Q: What surface of the target, an Mth938-like domain-containing protein, does this 79-residue minibinder cover?

Target sequence: MVVDGRRYTSDLIIRPDGVLDGWWRKEGHRLHLEDLDKALEAEPEVLVVGTGYAGLMKVPKDVREALSARGIEVVVESTRKAWRTYNRLVEEGRRVVAAFHLTC

Starting binder: QEELSEDEEPEAIFAIKDAKGNYQYLIIFSSKGGQYLLFETEKEFKAFLKKNNLEAEFKSTRKDKSGNTLFVGEVSRKQ

Computed backbone of the complex, before any changes:
């Protein structure tokens, strides 16, 4: 039997109904609210943003404020820390969406 | 036909069963800036684990209001 996984290096969004590979972002080092349309469609209580293994993606104040204005709790961490936080929140029963930058 | 090199360390594992009963399995690796693999069947996922001498243990199962079930877990190399 052939093992047939698709290898990816792109960014990703994890939603309760499935993984969105190939997450396109407007700017490589900066998160824009427009980048989050697909994450927000899932109506998260908590959005966990991974800023990369080197932590280089910025999540500007205006983006954080826009999420807060929608009642969404946002967690911003380096991606290694972010997936651990994601796991914890899921185990606690929260409706969580992850938006992970995986490179740099 | 994915094989892990010895310097690719698995970090995180997830599974999602959508409301129609379809599965996705996601494995994230920490080597050199992070990569991931997606599998659309349990058969392919388990074959990958066996081929790469990996163990997986899912910690939780939650069904949401839309009928989706999210599994989170741990992945490690077998000793």
């Amino acid at each position: 039997m052939v093992v047939d996984g698709r290898r990816y290096t792109s960014d990703l969004i994890i939603r309760p109904d499935g993984v969105l590979d190939g997450w396109w972002r407007k700017e490589g080092h900066r998160l824009h609210l427009e980048d989050l349309d697909k994450a927000l469609e899932a109506e998260p209580e908590v959005l966990v943003v991974g800023t990369g293994y080197a932590g280089l993606m910025k999540v500007p104040k205006d983006v954080r404020e826009a999420l807060s204005a929608r009642g969404i709790e946002v967690v911003v961490e380096s991606t290694r820390k972010a997936w651990r936080t994601y796991n914890r929140l899921v185990e606690e029963g929260r409706r969580v969406v992850a938006a992970f930058h995986l490179t740099c | 036909q994915e094989e892990l090199s010895e310097d690719e360390e698995p970090e995180a594992i997830f599974a999602i069963k959508d409301a129609k009963g379809n599965y996705q399995y996601l494995i994230i690796f920490s080597s050199k800036g992070g990569q991931y693999l997606l599998f659309e069947t349990e058969k392919e996922f388990k074959a990958f684990l066996k081929k790469n001498n990996l163990e997986a243990e899912f910690k939780s199962t939650r069904k949401d209001k839309s009928g989706n079930t999210l599994f989170v877990g741990e992945v490690s190399r077998k000793q």

A: It covers an edge strand around target Arg7 and Tyr8, a hydrophobic patch around Ile14 and Val19, and a helix bearing Trp83 and Val90. The binder's third strand pairs with that edge. All structures and changes in binding here are computed, not measured. Each mutant alters the template, the best binder so far.

Q: Is the p.Leu26Met/p.Phe29Tyr/p.Leu38Asp mutant a stronger binder than the starting template?

A: No, it is predicted to be far weaker. In the template, Leu26 rests on target Ile14, Phe29 grazes target Tyr53, and Leu38 lies against target Tyr8, Val19 and Asp21. The mutant cannot be placed reliably, so repulsion between its Asp38 and target Asp21 is only a possibility.

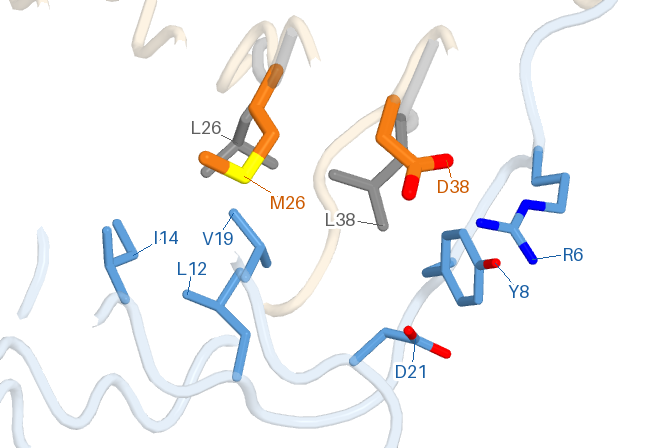
The p.Leu38Asp/p.Leu26Met mutations overlaid on the template's pose near target Tyr8, Ile14 and Asp21, with old side chains gray, new ones orange and target residues blue. Each close-up shows one of several predicted models, with close polar atoms joined by dashes; some don't hold up in repeat predictions, and the text doesn't count them.

Q: Is the interaction likely to be reinforced by p.Glu2Tyr/p.Gly34Leu?

A: Yes, reinforcement is predicted, and this becomes the template. Binder Gly34 hardly reaches the target, whereas Leu34 nestles against target Tyr53, Thr79, Trp83 and Leu102. Binder position 2 gives up a salt bridge to target Arg7 and finds no lasting replacement, so filling that largely hydrophobic pocket seems the likelier cause.

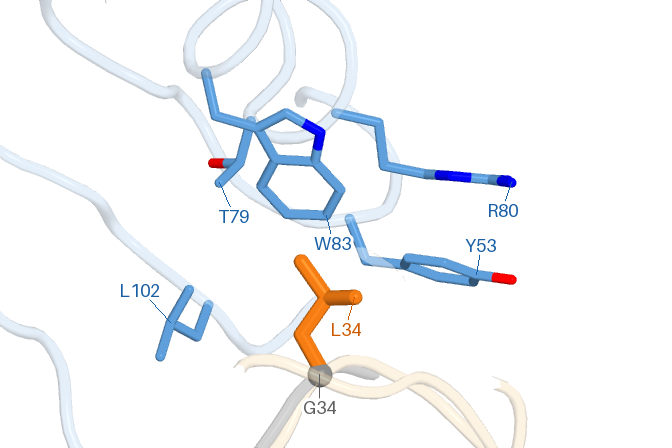
The p.Gly34Leu mutation among target Tyr53, Thr79, Trp83 and Leu102.

Q: Suppose p.Gln24Trp/p.Phe29Tyr/p.Leu38Trp is introduced. What happens to binding?

A: It is expected to weaken greatly, and no trustworthy complex emerges. Template Gln24 hydrogen-bonds to the backbone of target Val19, Leu38 touches the same valine, and Phe29 meets target Arg7. Two tryptophans may be too bulky for that corner.

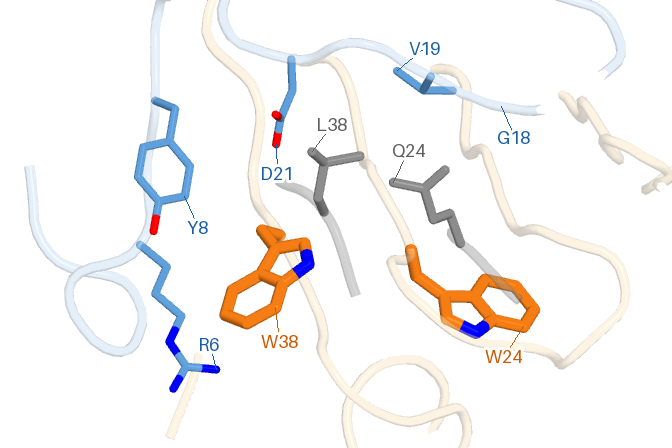
The p.Leu38Trp/p.Gln24Trp mutations near target Tyr8, Val19 and Asp21.

Q: Say p.Leu4Asp/p.Leu34Ile goes in. Gain, loss, or no real change?

A: A predicted loss. Binder position 4 has no stable contact either way. Ile34 stays in the pocket but trades target Trp83 for Arg80, and binder Glu11 loses its salt bridge to that arginine. Isoleucine's branching near the backbone may fit less well.

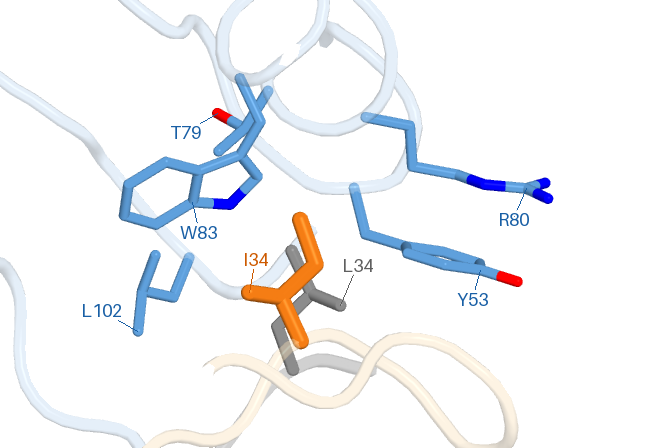
The p.Leu34Ile mutation among target Tyr53, Arg80, Trp83 and Leu102.

Q: Would p.Phe29Trp/p.Leu37Tyr bind less well than the template?

A: Yes, less well, by prediction. Binder Trp29 only brushes target Arg7, which Phe29 lies against, while Tyr37 keeps leucine's contacts with target Arg6 and Arg7. Binder Phe39 also parts from target Gly5. The larger rings may sit awkwardly along the edge strand.

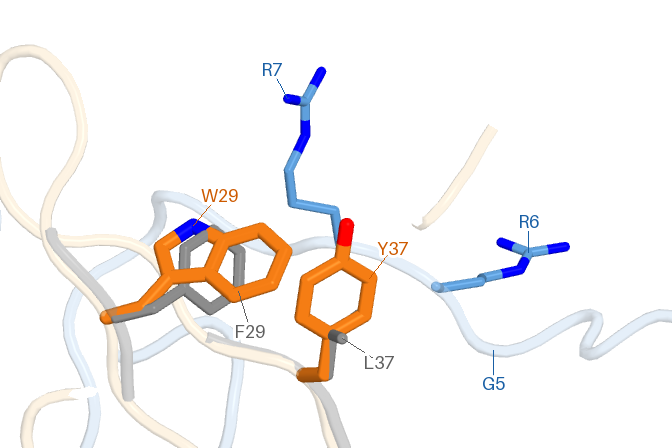
The p.Leu37Tyr/p.Phe29Trp mutations beside target Gly5, Arg6 and Arg7.

Q: Is p.Ile28Phe/p.Leu37Tyr/p.Leu38Pro a stronger binder than the template?

A: No, it is modelled as far weaker. Binder Phe28 adds target Leu12 and Leu102 to the existing Trp83 contact, and Tyr37 adds a hydrogen bond to target Arg7. But binder Pro38 loses target Val19 and Asp21, and Leu26 leaves the hydrophobic patch. Proline, lacking a backbone NH, may distort the pairing strand.

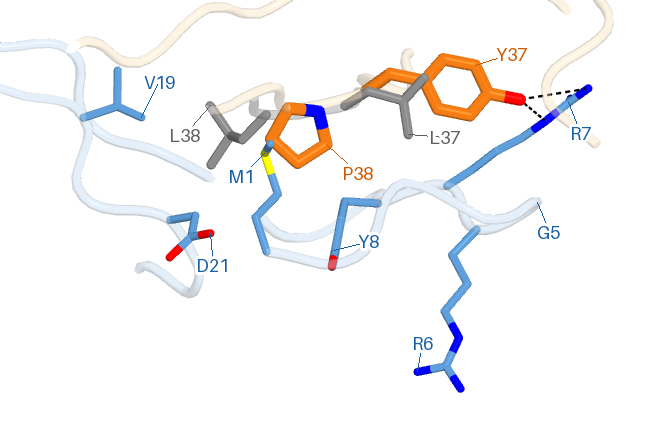
The p.Leu38Pro/p.Leu37Tyr mutations near target Met1, Arg7, Tyr8 and Val19.

Q: Is p.Gln24Thr/p.Gln35Phe/p.Arg62His likely to reinforce the interaction?

A: No, it is predicted to undermine it severely. Binder Thr24 loses the hydrogen bond to target Val19, and Phe35 the one to target Arg7. Binder His62 exchanges target Gly93 for neighbours including Pro16, Val90 and Arg95, apparently without making up for the missing glutamines.

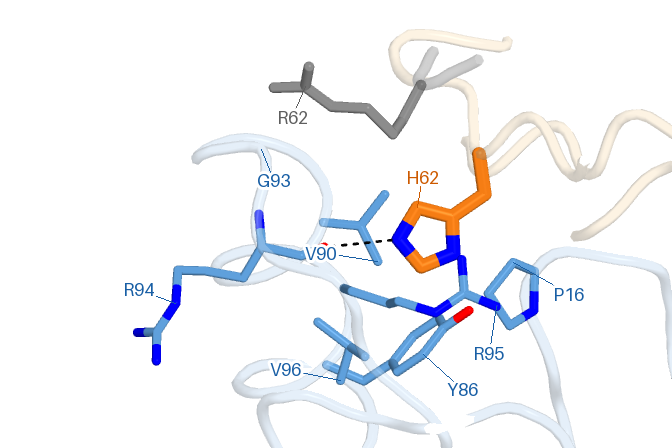
The p.Arg62His mutation near target Pro16, Val90, Gly93 and Arg95.

Q: Suppose the binder carries p.Ile16Gln/p.Leu37Glu. What happens?

A: Computed binding weakens sharply. Binder Gln16 keeps target Gly18 and bonds to the Val19 backbone, but lets go of Asp17. Binder Glu37 keeps target Arg6, loses Arg7 and forms a salt bridge with neither. Nonpolar packing along those arginines may matter more here than opposite charge.

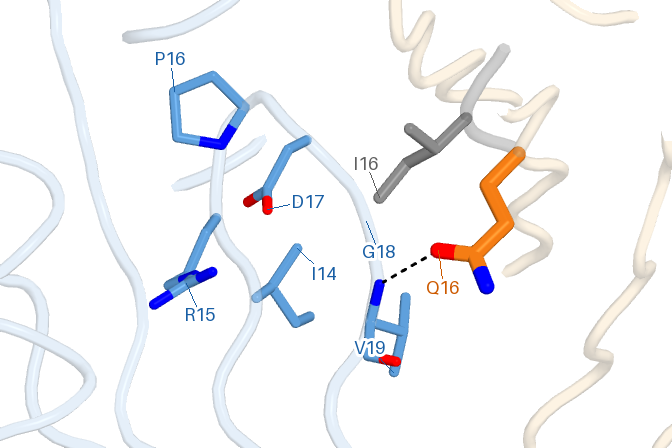
The p.Ile16Gln mutation beside target Asp17, Gly18 and Val19.

Q: Say the mutations are p.Ala12Asn/p.Phe14Leu/p.Val72Ile. Gain, loss, or no real change?

A: A predicted gain, making this the template. Binder Leu14 keeps target Ile14 and swaps Tyr86 for Trp83. Binder Leu26 also reaches that tryptophan, as Glu11 and Leu34 leave it. Binder Asn12 still touches it, and Ile72 still meets target Asn87 and Val90. The fit against the helix may be snugger, but no single mutation can take the credit.

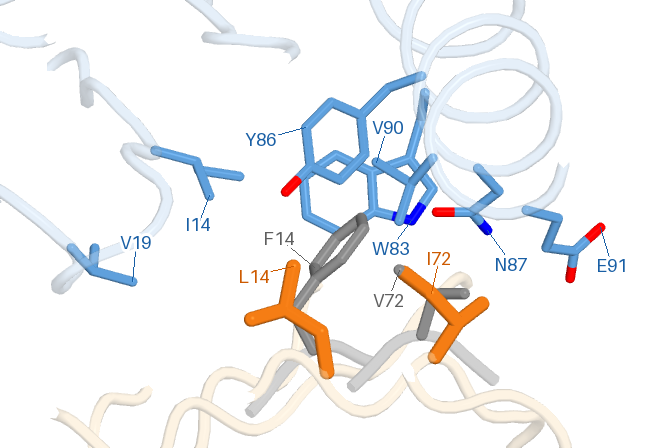
The p.Val72Ile/p.Phe14Leu mutations near target Ile14, Trp83, Asn87 and Val90.

Q: Would p.Glu11Asp/p.Gln24Asn/p.Leu70Ile bind less well than this template?

A: Yes, far less well in the prediction, with no dependable bound arrangement. Template Glu11 forms a salt bridge with target Arg80, Gln24 bonds to target Val19, and Leu70 leans on target Val90. Shorter or differently branched side chains could disturb these, but the cause is unresolved.

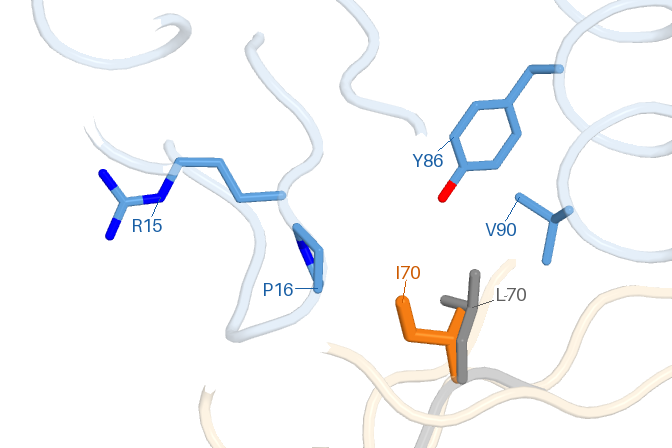
The p.Leu70Ile mutation overlaid on the template's pose near target Pro16, Tyr86 and Val90.

Q: Is p.Tyr2Asp/p.Glu11Asp/p.Arg62His a stronger binder?

A: No, it is predicted to be about equivalent, so the template stays. Binder Asp2 and Asp11 lose touch with target Arg7 and Arg80 respectively, while His62 retains target Val90. The Glu11 salt bridge thus looks dispensable, and its loss alone probably does not explain the previous mutant.

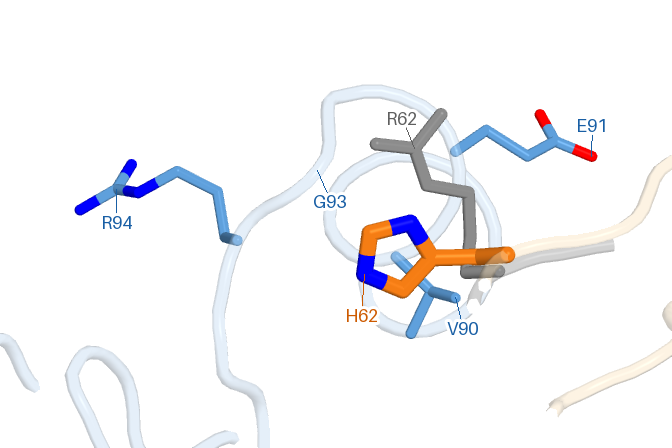
The p.Arg62His mutation beside target Val90, Glu91, Gly93 and Arg94.

Q: Is the interaction likely to be reinforced by p.Glu8Asp/p.Ile28Met/p.Glu44Asp?

A: Yes, it is computed to be stronger, and this becomes the template. Binder Asp8 keeps the salt bridge to target Arg7, and Met28 stays on target Trp83. Binder Asp44 now touches target Asp4, though their like charges remain close, and Leu38 regains target Tyr8. These small shifts do not clearly explain the gain.

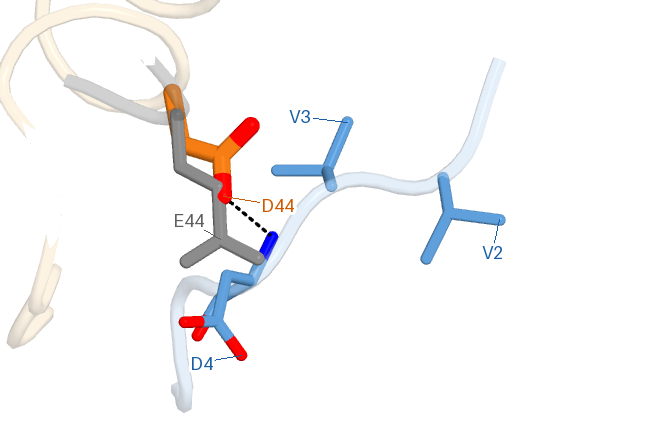
The p.Glu44Asp mutation near target Val2, Val3 and Asp4.

Q: Suppose p.Gln24Asn/p.Phe29Leu/p.Ile72Ser is introduced. How does binding respond?

A: It is expected to fall steeply. Binder Asn24 preserves the hydrogen bond to target Val19 but not the packing, and Leu29 scarcely reaches target Arg7. Binder Ser72 loses isoleucine's hold on target Val90. Thinner packing at all three sites is a plausible reason.

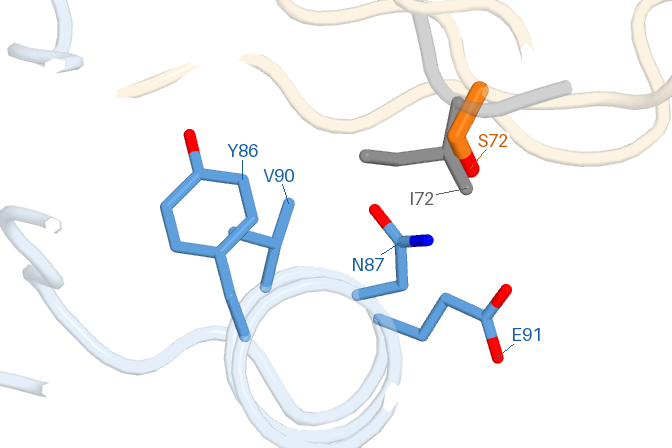
The p.Ile72Ser mutation facing target Asn87, Val90 and Glu91.

Q: Say p.Ser30Lys/p.Leu37Met/p.Phe39Tyr is built in. Gain, loss, or neither?

A: A modelled loss. Binder position 30 remains marginal, skimming target Arg80 instead of Tyr53, and Tyr39 stays on target Gly5. The clearest difference, and perhaps the cause, is that binder Met37 abandons leucine's packing against target Arg6 and Arg7.

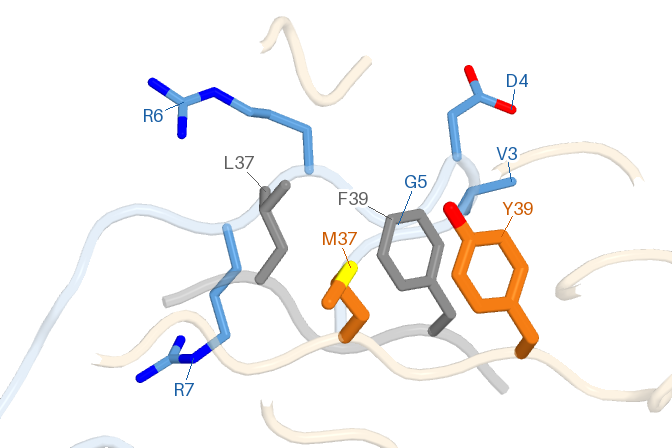
The p.Leu37Met/p.Phe39Tyr mutations along target Gly5, Arg6 and Arg7.

Q: Would p.Leu38Lys/p.Glu40Asp/p.Arg62Tyr bind less well?

A: No, about as well by prediction, and the template is kept. Binder Lys38 loses target Val19 and the backbone bond to Arg6, but keeps Tyr8 and forms a salt bridge with Asp21. Binder Asp40 withdraws from the like-charged target Asp4. Binder Tyr62 trades backbone bonds to target Val90 and Glu91 for packing around Pro16 and Arg95. Gains and losses may cancel.

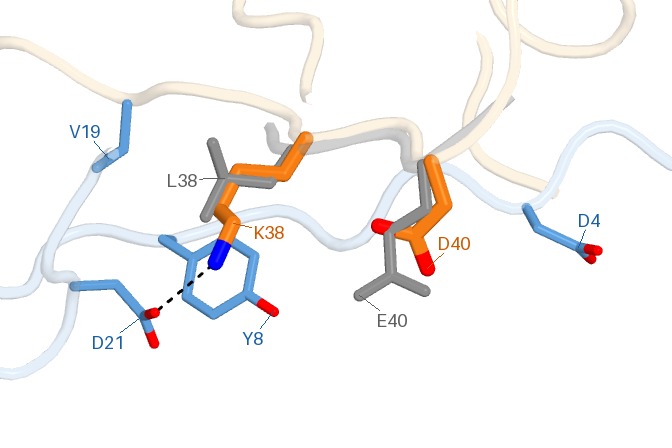
The p.Leu38Lys/p.Glu40Asp mutations near target Asp4, Tyr8, Val19 and Asp21.

Q: Is p.Asn12Leu/p.Leu37Tyr/p.Ile72Val stronger than the template?

A: No, predicted binding is weaker. Binder positions 12 and 37 keep their partners, while Val72 holds target Val90 and exchanges Asn87 for Glu91. Elsewhere, binder Tyr2 loses target Gly5, and Asp8 its salt bridge to target Arg7. Those indirect losses may contribute.

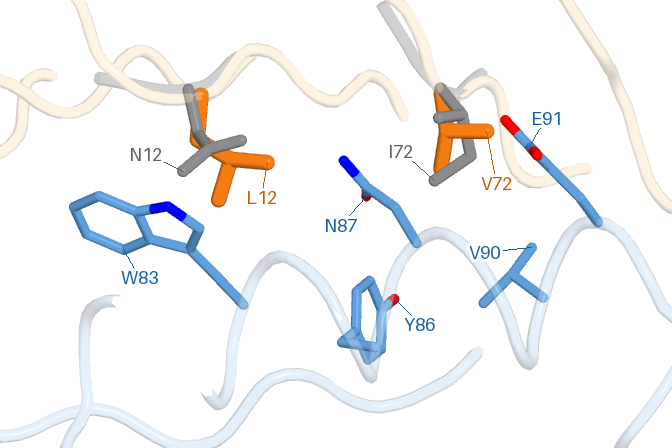
The p.Ile72Val/p.Asn12Leu mutations facing target Trp83, Asn87, Val90 and Glu91.

Q: Is p.Tyr2Glu/p.Leu14Val/p.Phe29Tyr likely to reinforce the interaction?

A: No, it is expected to undermine it. Binder Glu2 loses tyrosine's contacts with target Gly5 and Arg6, and Val14 keeps target Trp83 but not Ile14. Binder Tyr29 adds a hydrogen bond to target Arg7, seemingly too little to offset the lost packing.

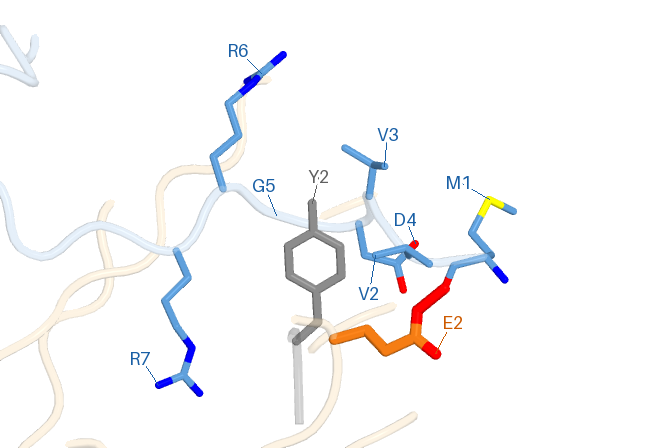
The p.Tyr2Glu mutation near target Asp4, Gly5, Arg6 and Arg7.

Q: Suppose p.Gln1Arg/p.Tyr36Asn/p.Phe39Tyr is introduced. What happens to binding?

A: It is predicted to weaken greatly, leaving the binder's placement uncertain. Template Gln1 has no lasting contact, and Phe39 touches target Gly5. Binder Tyr36, however, pairs backbones with target Tyr8, hydrogen-bonds to Ser10, and lies among Leu12, Asp21 and Leu102. Losing that ring is the likeliest cause, though it is not isolated.

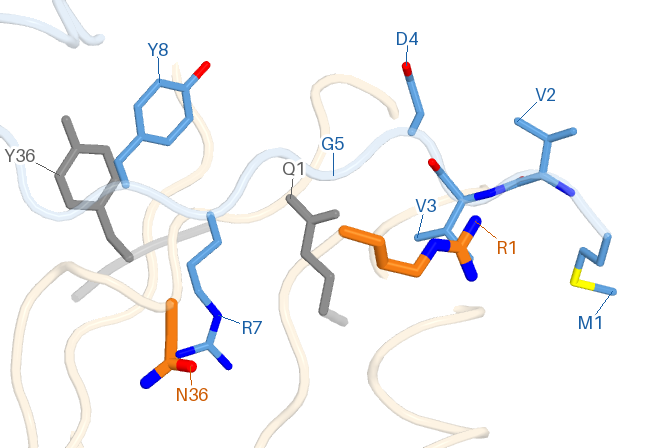
The p.Tyr36Asn/p.Gln1Arg mutations overlaid on the template's pose near target Met1, Arg7 and Tyr8.

Q: Which design comes out best overall?

A: The template carrying p.Glu2Tyr/p.Glu8Asp/p.Ala12Asn/p.Phe14Leu/p.Ile28Met/p.Gly34Leu/p.Glu44Asp/p.Val72Ile. It is predicted to bind far better than the start, with a confidently modelled interface.

Its sequence: QYELSEDDEPENILAIKDAKGNYQYLIMFSSKGLQYLLFETEKDFKAFLKKNNLEAEFKSTRKDKSGNTLFIGEVSRKQ

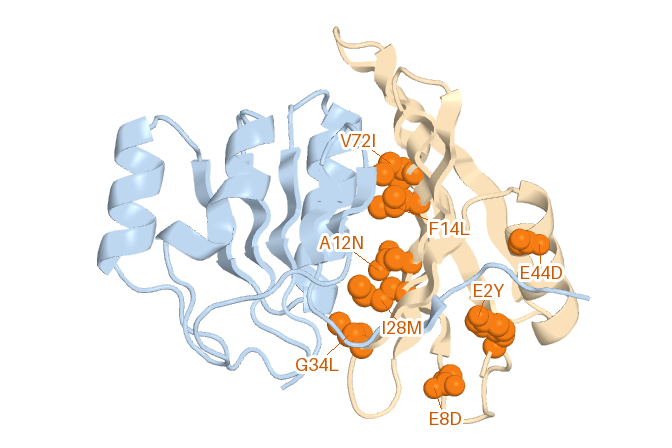
The whole final complex, with the target pale blue, the binder pale orange and side chains that differ from the start as orange spheres.

Q: What does this target want from a binder?

A: The predictions favor a strand paired with the target's edge, carrying binder Leu34 in the pocket by target Tyr53, Gln35 bonding to target Arg7, Tyr36 as an aromatic anchor, and Leu37 along the arginines. Binder position 38 suits leucine, with lysine apparently tolerated beside target Asp21.

They also favor medium-sized hydrophobic side chains at binder positions 14, 26 and 28, around target Ile14 and Trp83, and at 70 and 72, against target Val90. Binder Ile16 covers target Asp17 and Gly18, while Gln24 both packs against and hydrogen-bonds to target Val19.

Because the mutations come in groups, the warnings are inferences. In the binder, the predictions disfavor aspartate, tryptophan or proline at 38, replacing Gln24, Phe29, Tyr36 or Leu37, and shrinking Leu14 or Ile72. Well-fitted packing appears to count for more than an added hydrogen bond or a peripheral salt bridge.